A methionine on a helix of the target, a WYL domain-containing protein from Actinomycetes, lies beside a tyrosine and an isoleucine, forming a hydrophobic patch bordered by polar and charged residues. The starting design is a 63-residue minibinder that lays two helices across this patch.

Target sequence: MRDIASTGWRVHARVTVLAPAETVIARINPAVGVVEAIDADSCALLTGADALETIAIYLSMLMMDFRVDSPPELVDHIRTLARRYTEALPPDEV

Starting binder sequence: SPEEERAAYQAEFAEVFRQVDSLFVQMREAEERGDDAEYRRLYRQLQEKLARMFDLWGRILAQ

Predicted complex (target, then binder):
């Protein structure tokens, strides 16, 4: 019954978090994701929602480095956010 | 107890998370049909729910 919390989600995401699994488990709500260790310093977060914006907000709240492995539409969404934040910075002093 | 308080915050966070997710979906649907009044109504609700979600997360991490 691992997917009871994920039943009905339109988007299912796999995210590699660059932190030990036990650290991420301590921060996440079990209803929104499952954590599987990859090695001593990284883990997979299996999460989801009906909207990409919801997943992006949740990932930002982790305050940890991560990489979106799937799905492609979440990768694209994160790229869009990154461009917006980069463009929000003041011009370089040169 | 601290454990009971943390569990209550976690349960409310999960509910608010679902509400935020539903609001994002409804806002996209309102935008697609051009229903600006409904979009603005949903946006106000989203602001309230996001504020609660961040507050709950902060309380959970403080414990």

All structures here are computed, and every statement about binding is a prediction from a modelled interface, not a measurement. Each design edits the baseline, the best binder so far.

## Design 1: F17M

F17M, in the binder's first helix, is predicted to be tolerated without gain, so the baseline stays. Methionine packs against target Val32, Thr54 and Tyr58 just as phenylalanine does, suggesting that a flexible hydrophobic chain can stand in for the ring.

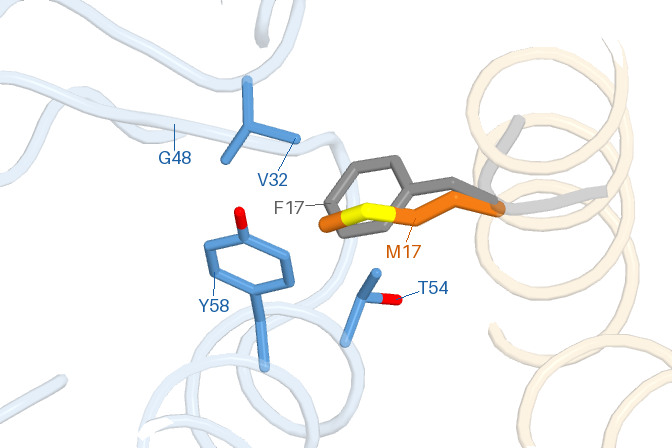
F17M is shown with target Val32, Thr54 and Tyr58, the old side chain in gray, the new in orange and target residues in blue. Throughout, dashed lines are the polar contacts of just the one model drawn; the description keeps to bonds found in a majority of the models.

## Design 2: R6M, F17W, D21E, R28K

Together, R6M, F17W, D21E and R28K are expected to reduce affinity and are dropped. No reliable pose emerges. Tryptophan may crowd target Val32 and Tyr58, or the longer glutamate may misplace the hydrogen bonds of binder Asp21, but neither effect is isolated.

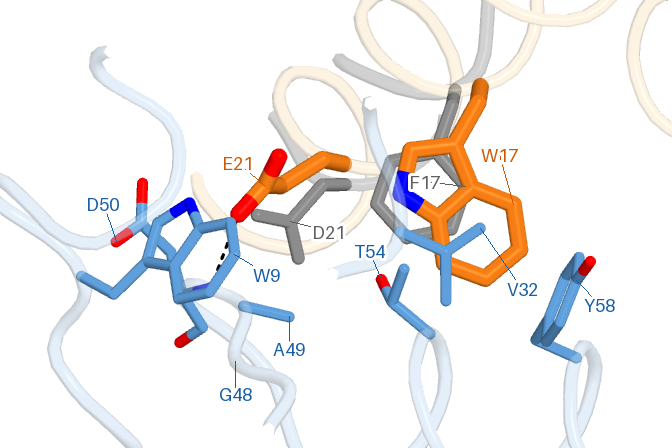
D21E and F17W appear with target Val32, Asp50, Thr54 and Tyr58.

## Design 3: F17W, V20Y, D21L, V25E

Combining F17W, V20Y, D21L and V25E is predicted to be very damaging, and the baseline stands. The binder's placement is uncertain, so explanations are tentative: leucine cannot supply the side-chain hydrogen bonds of binder Asp21, and the new glutamate could repel target Asp50.

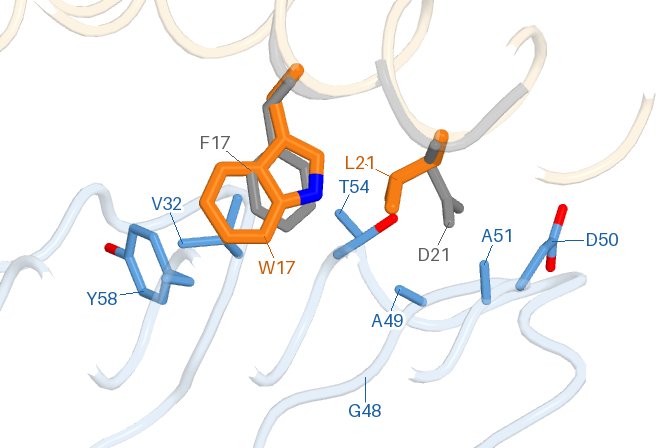
F17W and D21L are laid onto the earlier pose, near target Val32, Asp50, Thr54 and Tyr58.

## Design 4: A14G, V25I, R28S, L50Y

The design carrying A14G, V25I, R28S and L50Y is inferior by the score and is set aside. It yields no dependable binding geometry. Serine cannot reproduce the salt bridge from binder Arg28 to target Glu53, and glycine may loosen the first helix, though any of the edits could contribute.

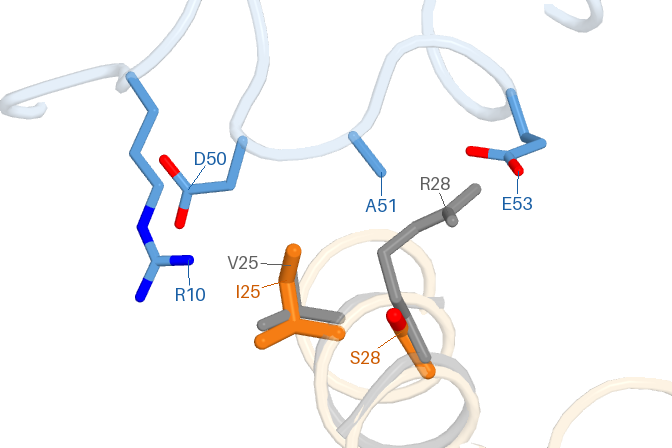
V25I and R28S are drawn with target Arg10, Asp50 and Glu53.

## Design 5: L61P

L61P, in the binder's terminal loop, is expected to enhance affinity and enters the baseline. Leucine rests against target Arg27, whereas proline only grazes it and Ala26. Binder Trp57 and Gln63 now pack against those two residues respectively, while binder Phe54 leaves target Ile57. Proline restricts the backbone and may help by repositioning the tail.

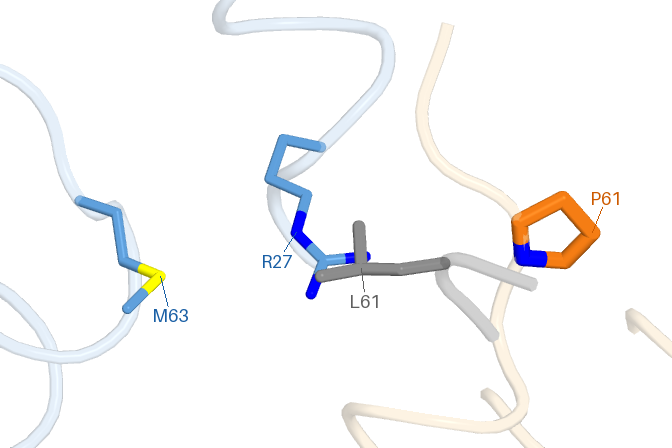
L61P is shown beside target Arg27 and Met63.

## Design 6: F24Y

With F24Y, in the first helix, the modelled interface improves, and the edit is kept. Tyrosine retains the packing against target Glu53, Thr54 and Ile57 and adds Ala51, although binder Gln63 loses target Ala26. A ring with a polar tip plausibly suits this border between hydrophobic and acidic surface.

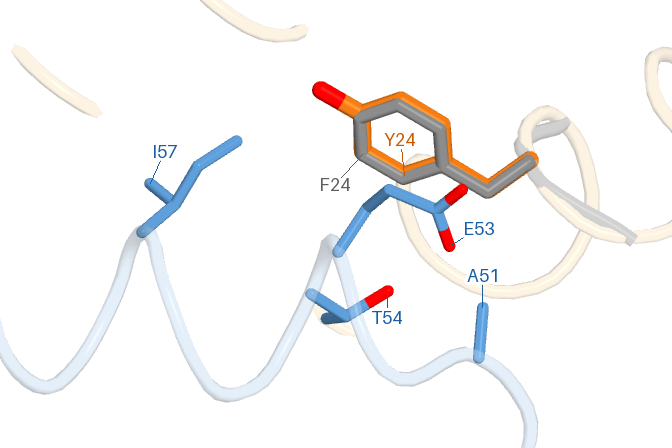
F24Y appears among target Ala51, Glu53, Thr54 and Ile57.

## Design 7: Y24A

Y24A is expected to reduce affinity sharply, so tyrosine stays. Alanine merely brushes target Ala51 and Thr54 and no longer reaches Glu53 or Ile57. The backbone of binder Trp57 also loses its hydrogen bond to target Arg27. A methyl group seems too small to cover this surface.

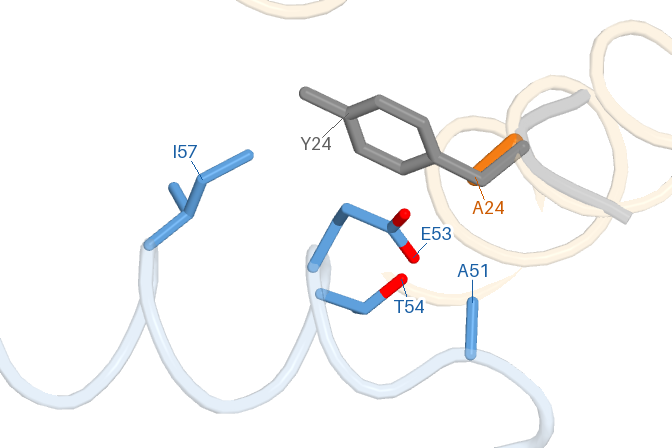
Y24A is drawn with target Ala51, Glu53, Thr54 and Ile57.

## Design 8: Q10V, Y24P, L50V, A62L

The set Q10V, Y24P, L50V and A62L is far inferior by the score and is discarded. The binder cannot be placed with confidence. Proline is a reasonable suspect, since it removes the ring of binder Tyr24 and tends to disrupt helices, but it is not tested alone.

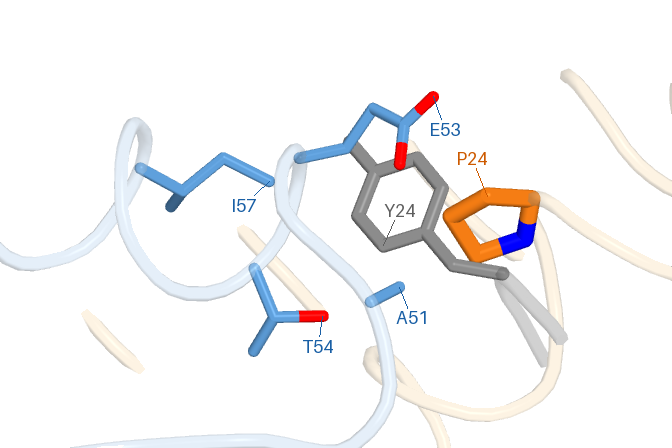
Y24P is shown near target Ala51, Glu53, Thr54 and Ile57.

## Design 9: M53W

With M53W, in the second helix, the modelled interface deteriorates greatly, and the baseline keeps methionine. The original side chain lies against target Met61, while tryptophan meets Thr54, Ile57 and Tyr58 instead. Binder Phe17 gains target Trp9, but binder Phe13 loses target Met61, and hydrogen bonds to target Ala26 and Arg27 disappear. The bulky ring probably disturbs the surrounding fit.

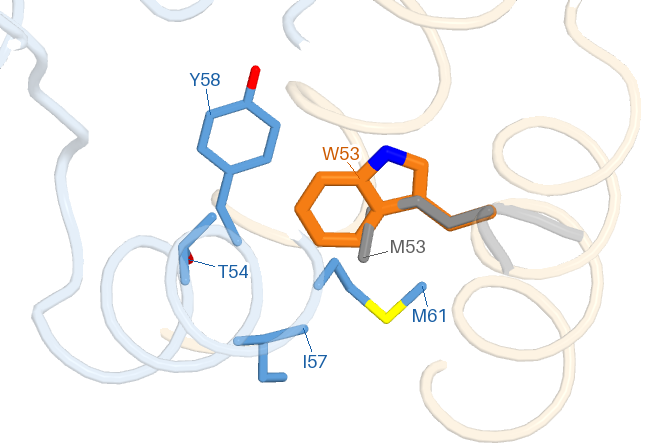
M53W appears with target Thr54, Ile57, Tyr58 and Met61.

## Design 10: E15I, E32D, W57Y, G58D

Jointly, E15I, E32D, W57Y and G58D are predicted to be advantageous, and all are carried forward. Of these binder positions, only 57, in the second helix, touches the target steadily.

Like tryptophan, tyrosine packs against target Arg27 and Met61 and hydrogen-bonds to the Met61 backbone. It gives up target Leu62, and it bonds to the backbone and side chain of Arg27 through its side chain, where tryptophan uses its own backbone to hold that residue. This polar fit may explain the gain, but the other edits could also contribute.

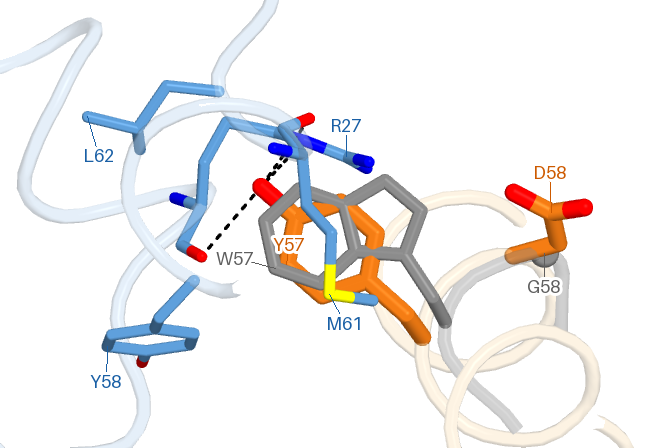
W57Y and G58D are shown with target Arg27, Tyr58, Met61 and Leu62.

## Design 11: F17N

F17N is predicted to be highly damaging and is not adopted. Asparagine still touches target Tyr58 and even hydrogen-bonds to it, but loses Val32 and Thr54. Neighbouring contacts shift too, with binder Tyr24 leaving target Thr54. Given the earlier tolerance of methionine, this position seems to need hydrophobic bulk more than a hydrogen bond.

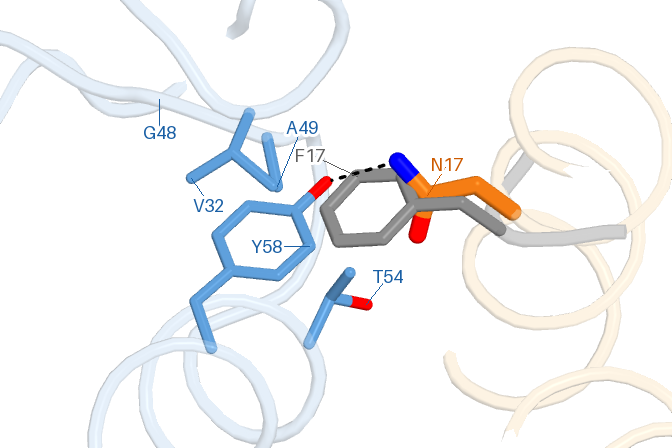
F17N is drawn beside target Val32, Thr54 and Tyr58.

## Design 12: F13L

F13L, in the first helix, is expected to reduce affinity greatly, leaving the baseline unchanged. Phenylalanine spans target Asn29 and Tyr58, while leucine reaches only Asn29. Binder Phe17 shifts its contacts, and binder Phe54 loses target Ile57 and Met61. Hydrophobicity alone appears insufficient here without the ring's reach and flat face.

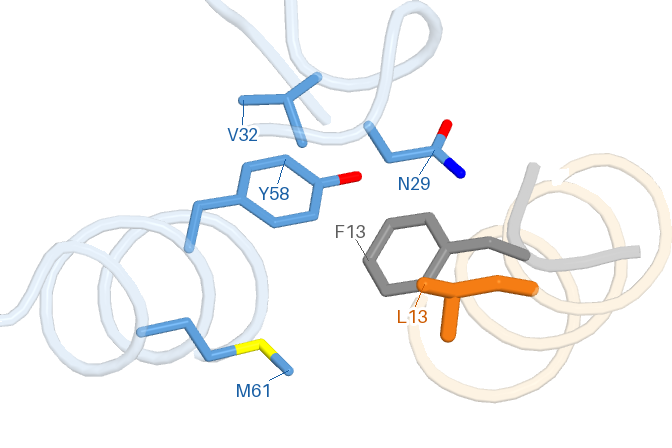
F13L appears with target Asn29, Val32, Tyr58 and Met61.

## Design 13: F54Q

The second-helix edit F54Q is superior by the score and joins the baseline. Glutamine keeps phenylalanine's contact with target Met61 but gives up Ile57. The contacts do not explain the improvement.

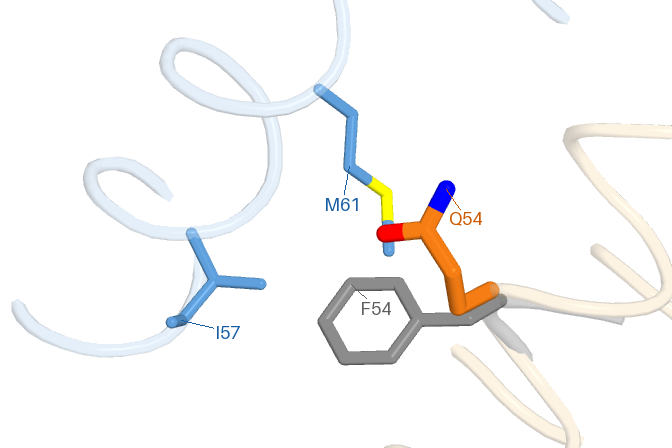
F54Q is shown next to target Ile57 and Met61.

## Design 14: Q10I

The modelled interface deteriorates with Q10I, in the first helix, so glutamine remains. The binder backbone here still hydrogen-bonds to target Asn29, but the side-chain bond is gone, as is the bond from the backbone of binder Tyr57 to target Arg27. An amide apparently suits this polar loop better than a branched hydrocarbon.

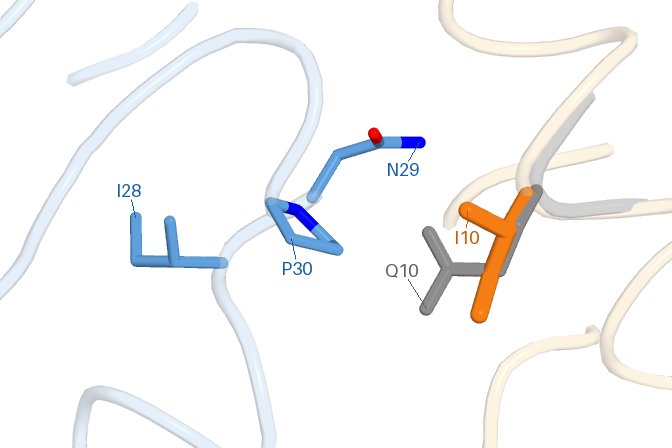
Q10I is drawn with target Ile28, Asn29 and Pro30.

## Design 15: R6S

R6S, early in the first helix, is predicted to be neutral and is not carried forward. Arginine only skims target Ala26, and serine makes no lasting contact, so there is probably little to lose.

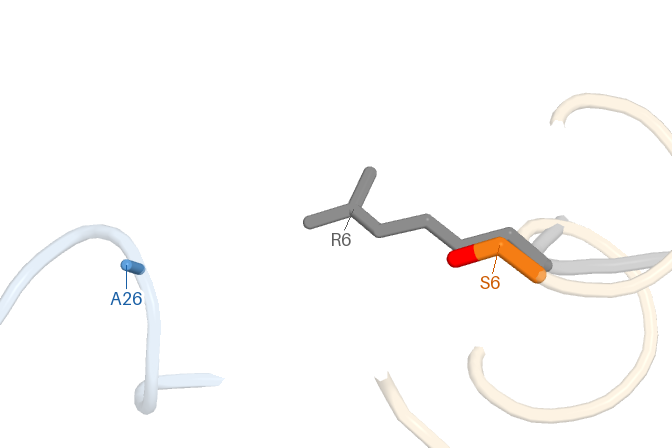
R6S appears with target Ala26.

## Design 16: D21I

D21I, in the first helix, is predicted to be severely damaging and is rejected. Despite the nearby negative charge of target Asp50, aspartate hydrogen-bonds to the backbone of Asp50 and Ala51 and to Thr54. Isoleucine's side chain cannot form such bonds, and no trustworthy pose results, suggesting that the aspartate anchors the helix.

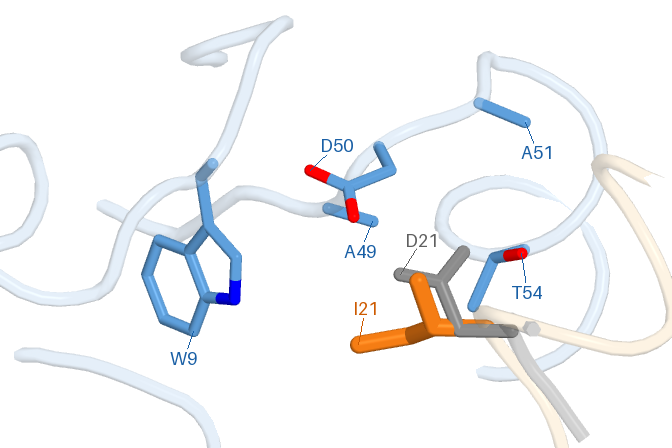
D21I is shown with target Ala49, Asp50, Ala51 and Thr54.

## What the target wants

The best binder overall is design 13, which carries E15I, F24Y, E32D, F54Q, W57Y, G58D and L61P. It is far superior to the start by the score, and its interface is confidently predicted.

Final binder sequence: SPEEERAAYQAEFAIVFRQVDSLYVQMREAEDRGDDAEYRRLYRQLQEKLARMQDLYDRIPAQ

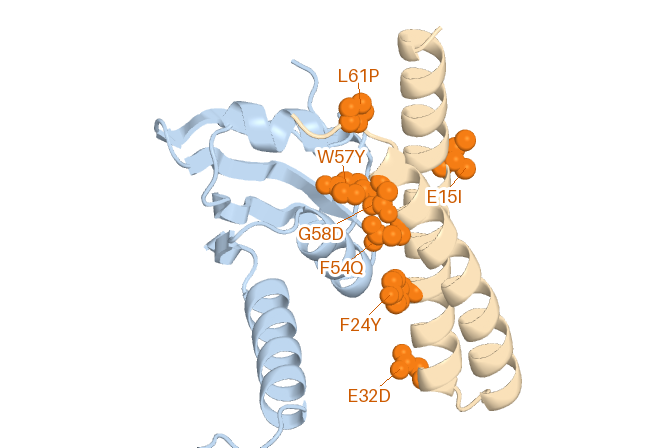
The final complex shows the target in pale blue and the binder in pale orange, with side chains that differ from the start as orange spheres.

The predictions favor a hydrophobic stripe along the binder's first helix: a ring at 13 against target Tyr58, phenylalanine or methionine at 17 against target Val32, and tyrosine at 24 over target Thr54 and Ile57. Polar binder residues accompany it, with Gln10 bonding to target Asn29 and Asp21 to the target's Asp50 loop. Binder Arg28 pairs with target Glu53, though its contribution is never isolated.

Further along the binder, they favor Met53 and Gln54 against target Met61, and proline at 61 in the tail. Binder Tyr57, facing target Arg27, is supported only as part of a group of edits. The predictions argue against shrinking the rings at 13 and 24, placing a small polar residue at 17, introducing tryptophan at 53, or replacing the hydrogen-bonding side chains at 10 and 21 with hydrophobic ones.